A tryptophan sits on a helix in the middle of this binding site, with a tyrosine nearby and charged side chains around the edges. The site belongs to a DUF4180 domain-containing protein from the Sinorhizobium/Ensifer group, and the binder is a 90-residue minibinder. Nothing here has been assayed: the structures and all effects on binding are a model's predictions.

Target sequence: MEQLIEIANTRILQCADEGTPLRAAGDANDFLGDAWAHTADMLAIPVARLGPDFLDLSTRVAGEVFQKFVNYRMKCAIVGDISVALEGSKALRDFVRETNKGNALWFVRDFDELRIKLAGAA

Starting binder: SMSVREIALEIIREVLEAFAREGVKLDDKHIERVLKKVLKIRSDDQIKKFMKDFLDIMAKIAKKYPPEIKKKLEKELEKLKKEFEKKTGQ

Predicted complex (target, then binder):
Amino acid sequence: MEQLIEIANTRILQCADEGTPLRAAGDANDFLGDAWAHTADMLAIPVARLGPDFLDLSTRVAGEVFQKFVNYRMKCAIVGDISVALEGSKALRDFVRETNKGNALWFVRDFDELRIKLAGAA
Amino acid sequence: SMSVREIALEIIREVLEAFAREGVKLDDKHIERVLKKVLKIRSDDQIKKFMKDFLDIMAKIAKKYPPEIKKKLEKELEKLKKEFEKKTGQ
């Protein structure tokens, strides 16, 4: 079940594990609609909601999805264990490292790590 | 004649008014972000792409409401989508 939570004055929509998978940029509109309906400033999207090509950067799926979130000023955290994908792709390792330095799009292992990142960004 | 940007701003206003008539209001901050983005985009083609996504996002929101409200909102969205396409040469 999706939940609306607040951490460090950020309203976060915790997306359910089940629902529309992020397979292409068009799927991001479902997530944006959910966020707007709940008045959320950040989407926390579990790894289970990612389509099979999302973490393969050569497909451009992640880039297109994230650009749409930026266009609507919706912050995003991908929550869960992606270690297998990281082991298989230097490009993904580099991307995750660089994006986690910013404040718009993060990869975190769990909500405890998300909470720490939000507290540090405040 | 109106520019693509001016048409987009008018269509956004009409969509928001139609939703408000059915009791469905977005938070002011999300509205402001949408309006500011339309004002910043330089390319007419990129404004059209942004508007296609905006209308689809609003359709996703409409689907969350009971059938009577959903039907009214979807009908209004389709009308306004066609109006935008006609006015901008789509």

The binder lays its second and third helices across the target's Trp36 and Tyr72. Each variant makes its edits to the current lead, the best binder so far, and is compared with it.

What does D53Q+D56Q do to complex formation? On helix 3, the binder's Asp53 forms a salt bridge with the target's Lys68 and rests against Tyr72, while Asp56 hydrogen-bonds to the target's Asn29. Complex formation is predicted to be strongly disfavoured, and the edits are dropped. The variant has no reliable placement on the target, so there are no new contacts to inspect. Glutamine is longer than aspartate and uncharged, and it may fit this polar patch poorly.

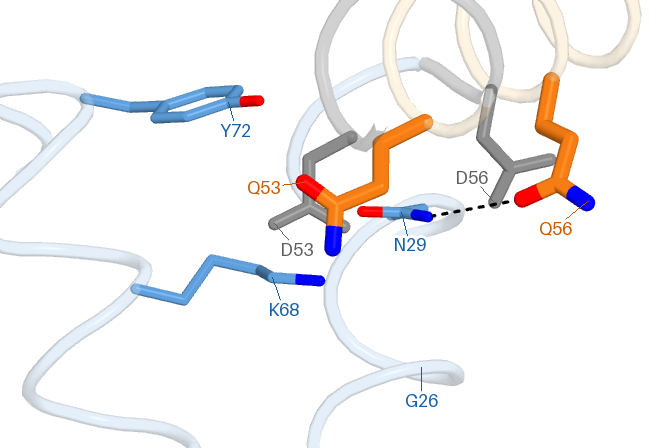
D53Q+D56Q near the target's Asn29, Lys68 and Tyr72, with old side chains in gray, new ones in orange and target residues in blue. Only one of the repeated predictions is pictured each time, with dashes for its possible hydrogen bonds; the discussion ignores those that don't recur across predictions.

Hypothetically, would I31V+K60H make this binder worse or better? Its Ile31, on helix 2, has no lasting contact with the target. Lys60, on helix 3, lies against the target's Asn29 and forms a salt bridge with Asp30. Better, by prediction, and this becomes the current lead. Val31 also stays clear of the target, while His60 keeps both neighbours and trades the salt bridge for a hydrogen bond. A less flexible side chain may suit that spot, though an indirect effect of Val31 is possible too.

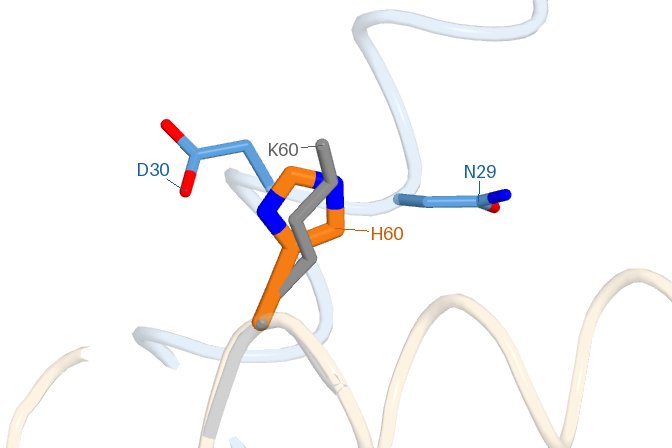
K60H beside the target's Asn29 and Asp30.

What's the binding verdict on K37R+F50I? The binder's Lys37, on helix 2, touches the target's Asn71. Phe50, on helix 3, leans on the target's Tyr72 and hydrogen-bonds to it through the backbone. Unfavourable: predicted binding is much weaker. Arg37 finds a hydrogen bond to Tyr72, but Ile50 hardly reaches that ring, and the binder's Arg33 loses its salt bridge to the target's Asp41. A branched side chain is probably a poor substitute for a flat aromatic face here.

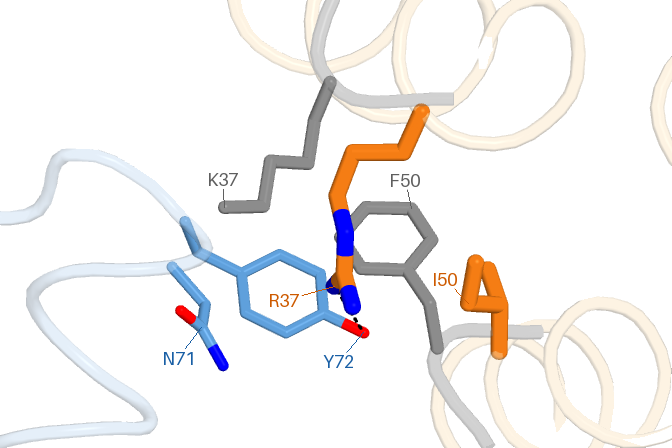
K37R+F50I with the target's Asn71 and Tyr72.

Is D27L+K29Q harmful or helpful? The binder's Asp27, in a loop, touches the target's Thr39. Lys29, on helix 2, pairs with the target's Asp41 while sitting near the like-charged Arg11. Harmful, the prediction says. Leu27 still touches Thr39, but Gln29 only grazes Asp41, which picks up a hydrogen bond from the binder's His30. The lost salt bridge may outweigh any relief from repulsion, although the leucine could share the blame.

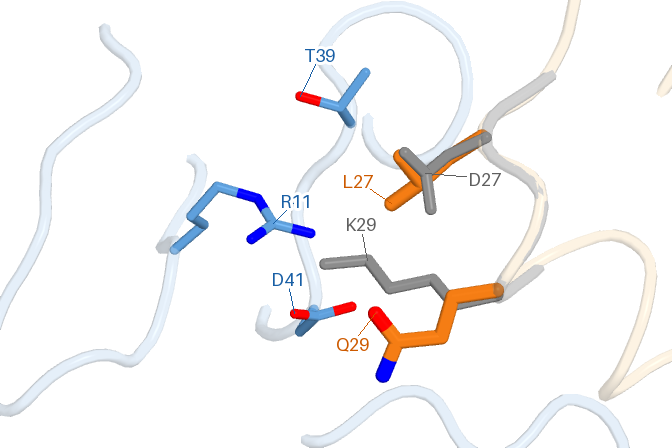
D27L+K29Q near the target's Arg11, Thr39 and Asp41.

Does L26Y+K29R weaken or strengthen the association? The binder's loop residue Leu26 rests on the target's Trp36, and Lys29 still pairs with Asp41. It weakens the modelled association greatly. Tyr26 stays on the tryptophan, and Arg29 keeps both the salt bridge and the uneasy proximity to the target's Arg11. Elsewhere, the binder's Ile57 comes off Trp36 and its Lys36 ends up near the target's Arg73, so the bulkier residues may be nudging the binder out of position.

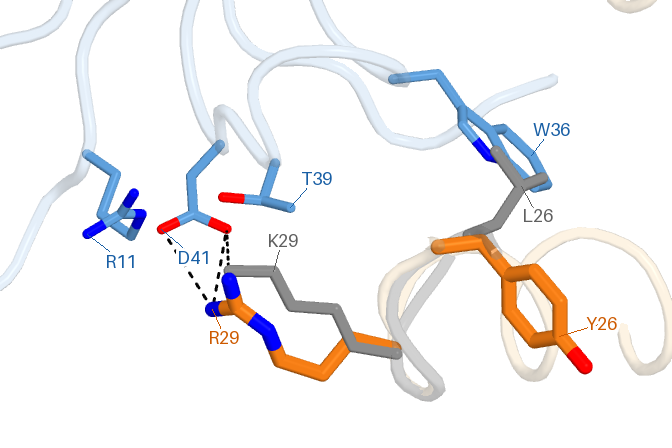
L26Y+K29R among the target's Arg11, Trp36, Thr39 and Asp41.

Is K37S+K86R a gain-of-affinity variant? The binder's Lys37 touches the target's Asn71, while Lys86, on helix 4, makes no regular contact. Yes, predicted affinity improves, and both edits join the current lead. Ser37 hydrogen-bonds to the backbone of Asn71 and to the target's Arg73, and Arg86 remains off the interface. The serine is the likelier cause, since it replaces a positive charge near an arginine with a small hydroxyl group, but it is never tested alone.

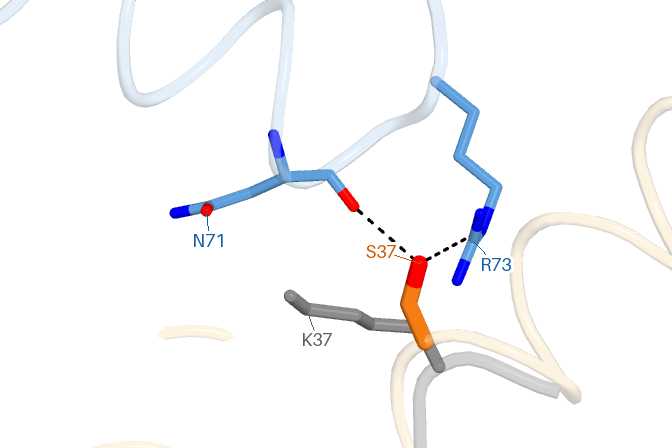
K37S with the target's Asn71 and Arg73.

How does H30K+K87L affect complex formation? On helix 2, the binder's His30 sits against the target's Trp36 and Thr39 and hydrogen-bonds to the backbone of Ala40. Lys87, on helix 4, has no stable contact. The complex is predicted to be far less favoured. Yet Lys30 keeps all those partners and adds a salt bridge to the target's Asp41, while Leu87 stays away. The contacts don't explain this loss.

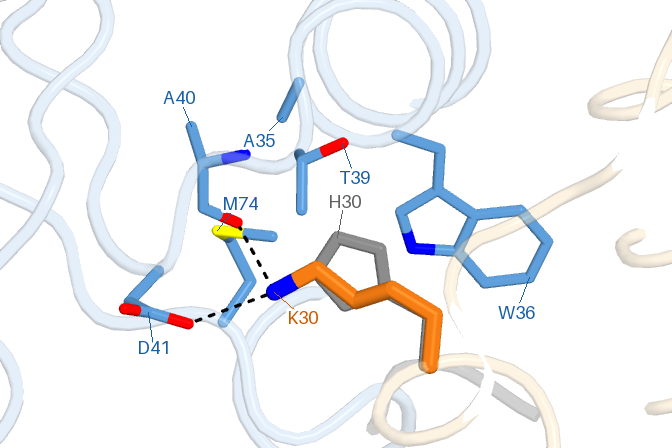
H30K near the target's Trp36, Thr39, Ala40 and Asp41.

Would H30K+I61V make the binder worse or better? The same histidine is replaced, this time along with Ile61, which covers the target's Gly33 and Trp36 from helix 3. Much worse, in the model. Lys30 again reaches the target's Asp41 but now misses Thr39, and the shorter Val61 loses Trp36. Two poor results with lysine suggest that histidine's ring fits beside the tryptophan in a way a flexible chain cannot, though each has a second edit attached.

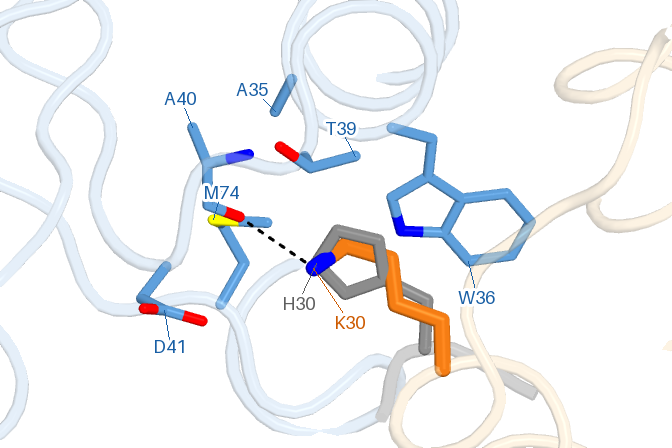
H30K alongside the target's Trp36, Ala40 and Asp41.

What's the verdict on R33D+V34A? Both lie on the binder's helix 2, where Arg33 pairs with the target's Asp41 and touches Arg73, and Val34 contacts Trp36 and Tyr72. Indifferent: predicted binding shows no real change, and the current lead stays. Asp33 gives up the salt bridge but remains against Arg73, while Ala34 just brushes Trp36. Either both edits are mild, or a better charge match with Arg73 offsets the lost packing.

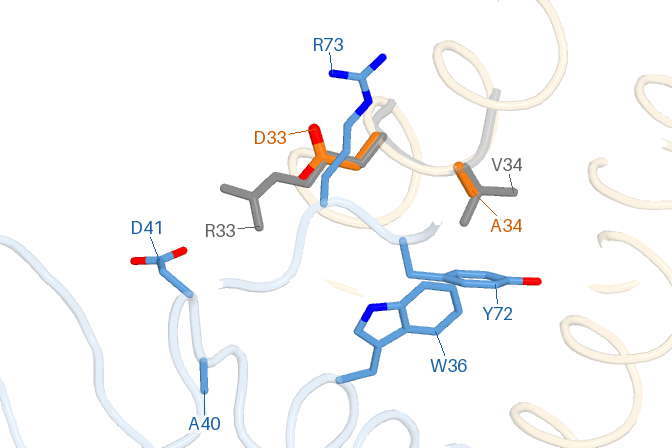
R33D+V34A with the target's Trp36, Asp41, Tyr72 and Arg73.

Is H30I+I57L harmful or helpful? The binder's His30 touches the target's Trp36 and Thr39 and bonds to the Ala40 backbone. Ile57, on helix 3, nestles among the target's Asn29, Leu32, Trp36 and Tyr72. Very harmful, apparently, going by the prediction. Ile30 cannot make the hydrogen bond. Leu57 keeps all four neighbours, but the binder's Phe50 and Asp53 lose their hydrogen bonds to Tyr72 and Asn29, respectively. The missing polar ring could be responsible, as could a shift of helix 3 around leucine's different shape.

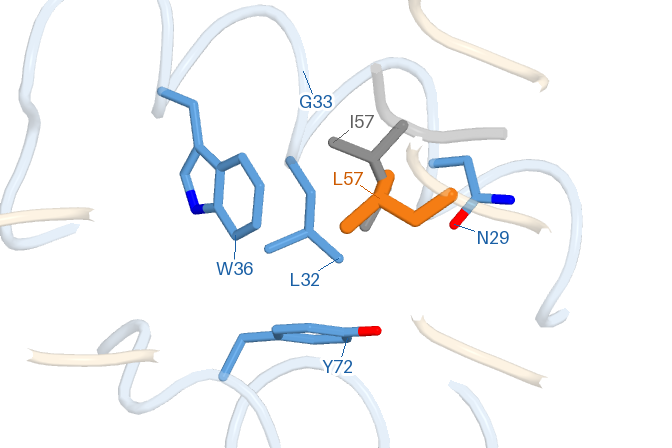
I57L among the target's Asn29, Leu32, Trp36 and Tyr72.

Does R33D+K40E weaken or strengthen the association? The binder's Arg33 pairs with the target's Asp41 and touches Arg73, and Lys40, further along helix 2, puts another positive charge near that arginine. It strengthens the predicted association, and the variant becomes the current lead. Asp33 stays against Arg73, Glu40 forms a salt bridge with it, and the binder's Lys36 now touches it too. Turning repulsion into attraction is the likely explanation. R33D brought no gain when paired with V34A, which hints at Glu40 without isolating it.

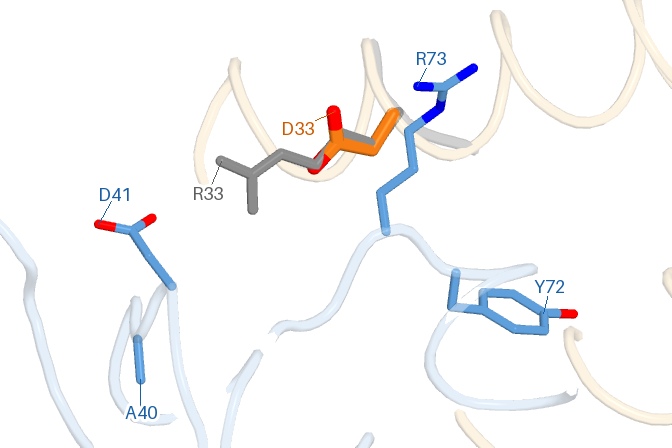
R33D near the target's Asp41 and Arg73.

Is F50W+F54H a gain-of-affinity variant? On helix 3, the binder's Phe50 touches the target's Asn71 and Tyr72, Phe54 touches Trp36 and Tyr72, and both hydrogen-bond to the tyrosine through their backbones. No, it sharply reduces predicted affinity. The backbone bonds survive, but Trp50 loses Asn71 and His54 no longer packs against Tyr72. The binder's Asp53 also loosens its hold. Aromatic character alone seems insufficient, and ring size or polarity probably matters as well.

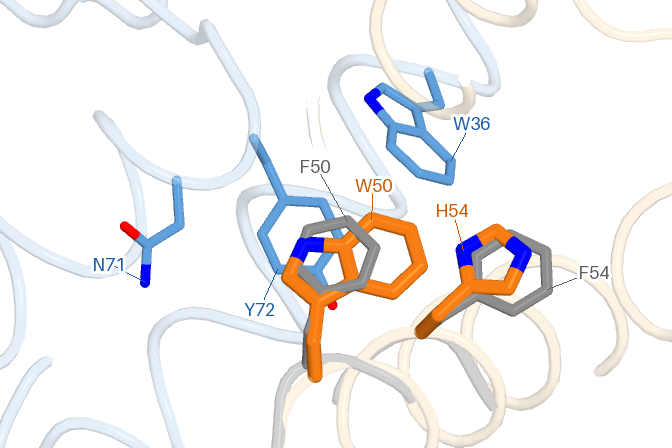
F50W+F54H with the target's Trp36, Asn71 and Tyr72.

What happens to complex formation with D33N+D53L? The binder's Asp33 lies against the target's Arg73, while Asp53 bonds to Asn29, pairs with Lys68 and touches Tyr72. Formation is predicted to be heavily disfavoured. Asn33 stays in place without its charge. Leu53 touches the same target residues plus Leu32, but makes neither polar bond, and the binder's Ile57, Ile61 and Lys64 each lose a contact. The leucine may crowd the site while leaving Lys68 without a polar partner.

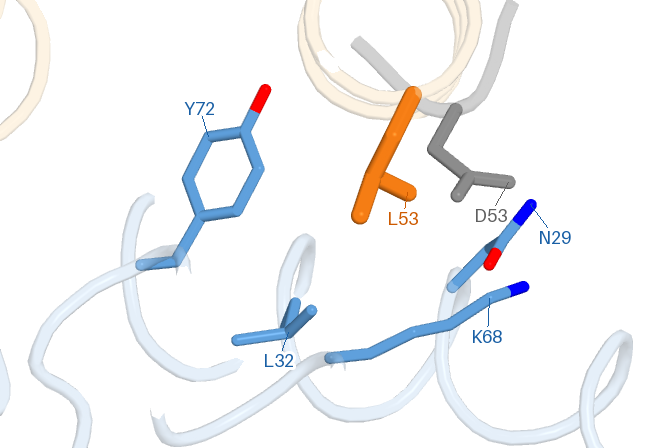
D53L among the target's Asn29, Leu32, Lys68 and Tyr72.

Would K36R+F54Q leave the binder worse or better? Its Lys36, on helix 2, touches the target's Arg73, and Phe54 spans the target's Trp36 and Tyr72. Far worse, as computed. Arg36 holds a like charge close to Arg73. Gln54 keeps the tyrosine but loses the tryptophan, as does the binder's Ile57. Both repulsion and thinner hydrophobic cover on Trp36 could contribute.

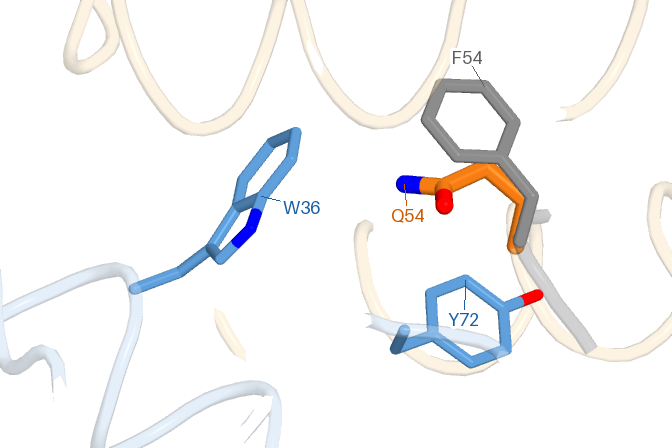
F54Q beside the target's Trp36 and Tyr72.

What's the binding verdict on V34A+F54K? The binder's Val34 and Phe54 each touch both Trp36 and Tyr72 on the target. Unfavourable: much weaker predicted binding, with no dependable docked arrangement. Since V34A was tolerated alongside R33D, suspicion falls on Lys54, which would put a charge between two aromatic rings.

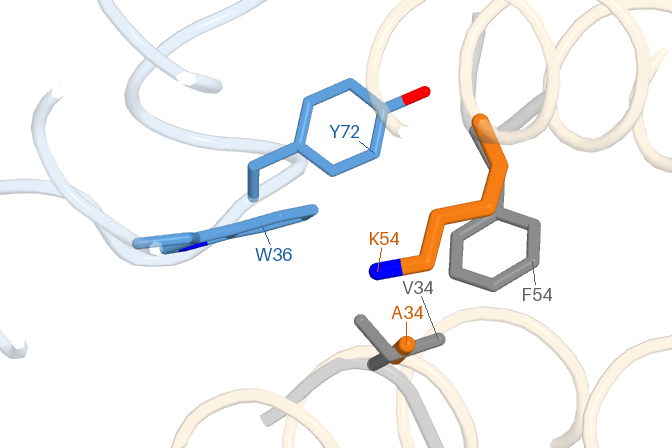
V34A+F54K near the target's Trp36 and Tyr72.

Is D53S+D56L harmful or helpful? Both binder aspartates hydrogen-bond to the target's Asn29, and Asp53 also pairs with Lys68 and touches Tyr72. Neither, it appears: predicted binding is about the same, and the edits are not kept. Ser53 hydrogen-bonds to Lys68 and stays against Tyr72, while Leu56 rests on Asn29. The two negative charges therefore look dispensable. Given the glutamine and leucine variants at position 53, being small and polar may be what counts there.

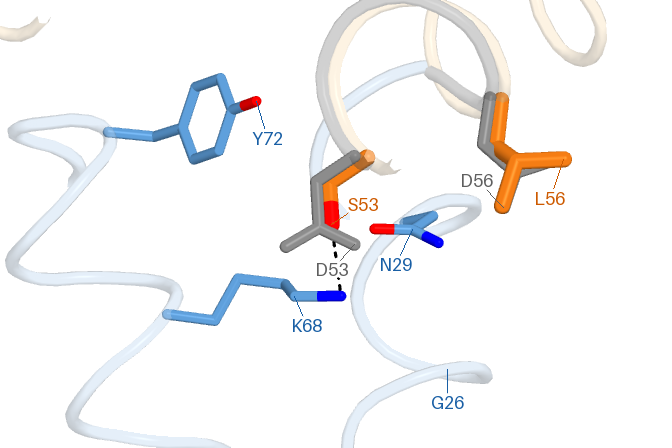
D53S+D56L near the target's Asn29, Lys68 and Tyr72.

Does F54K+K64D weaken or strengthen the association? The binder's Phe54 spans the target's Trp36 and Tyr72, and Lys64, further along helix 3, touches the target's Ala37 and forms a salt bridge with Asp34. It severely weakens the predicted association, and the model again finds no convincing placement. Lys54 is common to both of these undocked variants, and Asp64 would add a negative charge facing Asp34.

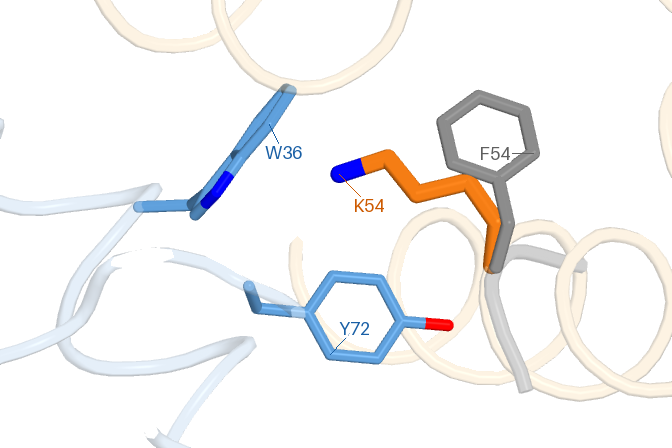
F54K with the target's Trp36 and Tyr72.

The best design overall is the R33D+K40E variant, which carries I31V+R33D+K37S+K40E+K60H+K86R relative to the start. It is predicted to bind far better than the starting binder, with a confidently modelled interface.

Final binder: SMSVREIALEIIREVLEAFAREGVKLDDKHVEDVLKSVLEIRSDDQIKKFMKDFLDIMAHIAKKYPPEIKKKLEKELEKLKKEFERKTGQ

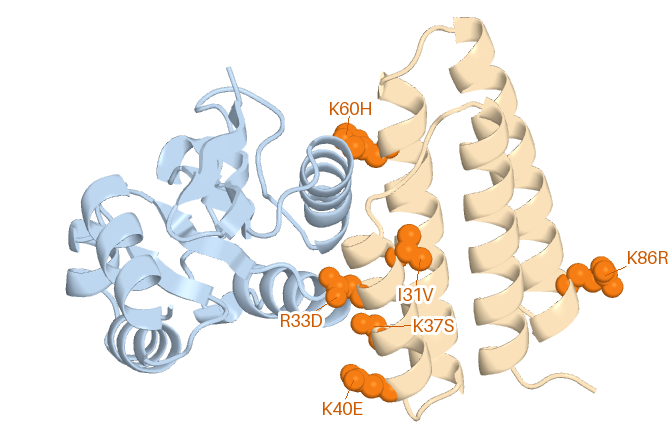
The final complex, with the target in pale blue, the binder in pale orange and side chains that differ from the start as orange spheres.

The predictions favour hydrophobic cover over the target's Trp36 and Tyr72, supplied by the binder's Leu26, Phe50, Phe54, Ile57 and Ile61. Every variant that alters one of these fares much worse, although always with a second edit. The case is strongest for Phe54, where polar or charged replacements are best avoided. Histidine is preferred at binder position 30, where it touches Trp36 and bonds to the target's Ala40 backbone.

Around that core, the predictions favour acidic or small polar groups facing the target's Arg73, as in the binder's Asp33, Ser37 and Glu40, and argue against more positive charge there. Binder position 53 seems to need a short polar partner for the target's Lys68, while position 56 looks more forgiving. The best design also has His60 against the target's Asp30, and keeps Lys29 and Lys64 paired with the target's Asp41 and Asp34. An extra salt bridge, however, is no guarantee of stronger predicted binding when it replaces a side chain that already fits.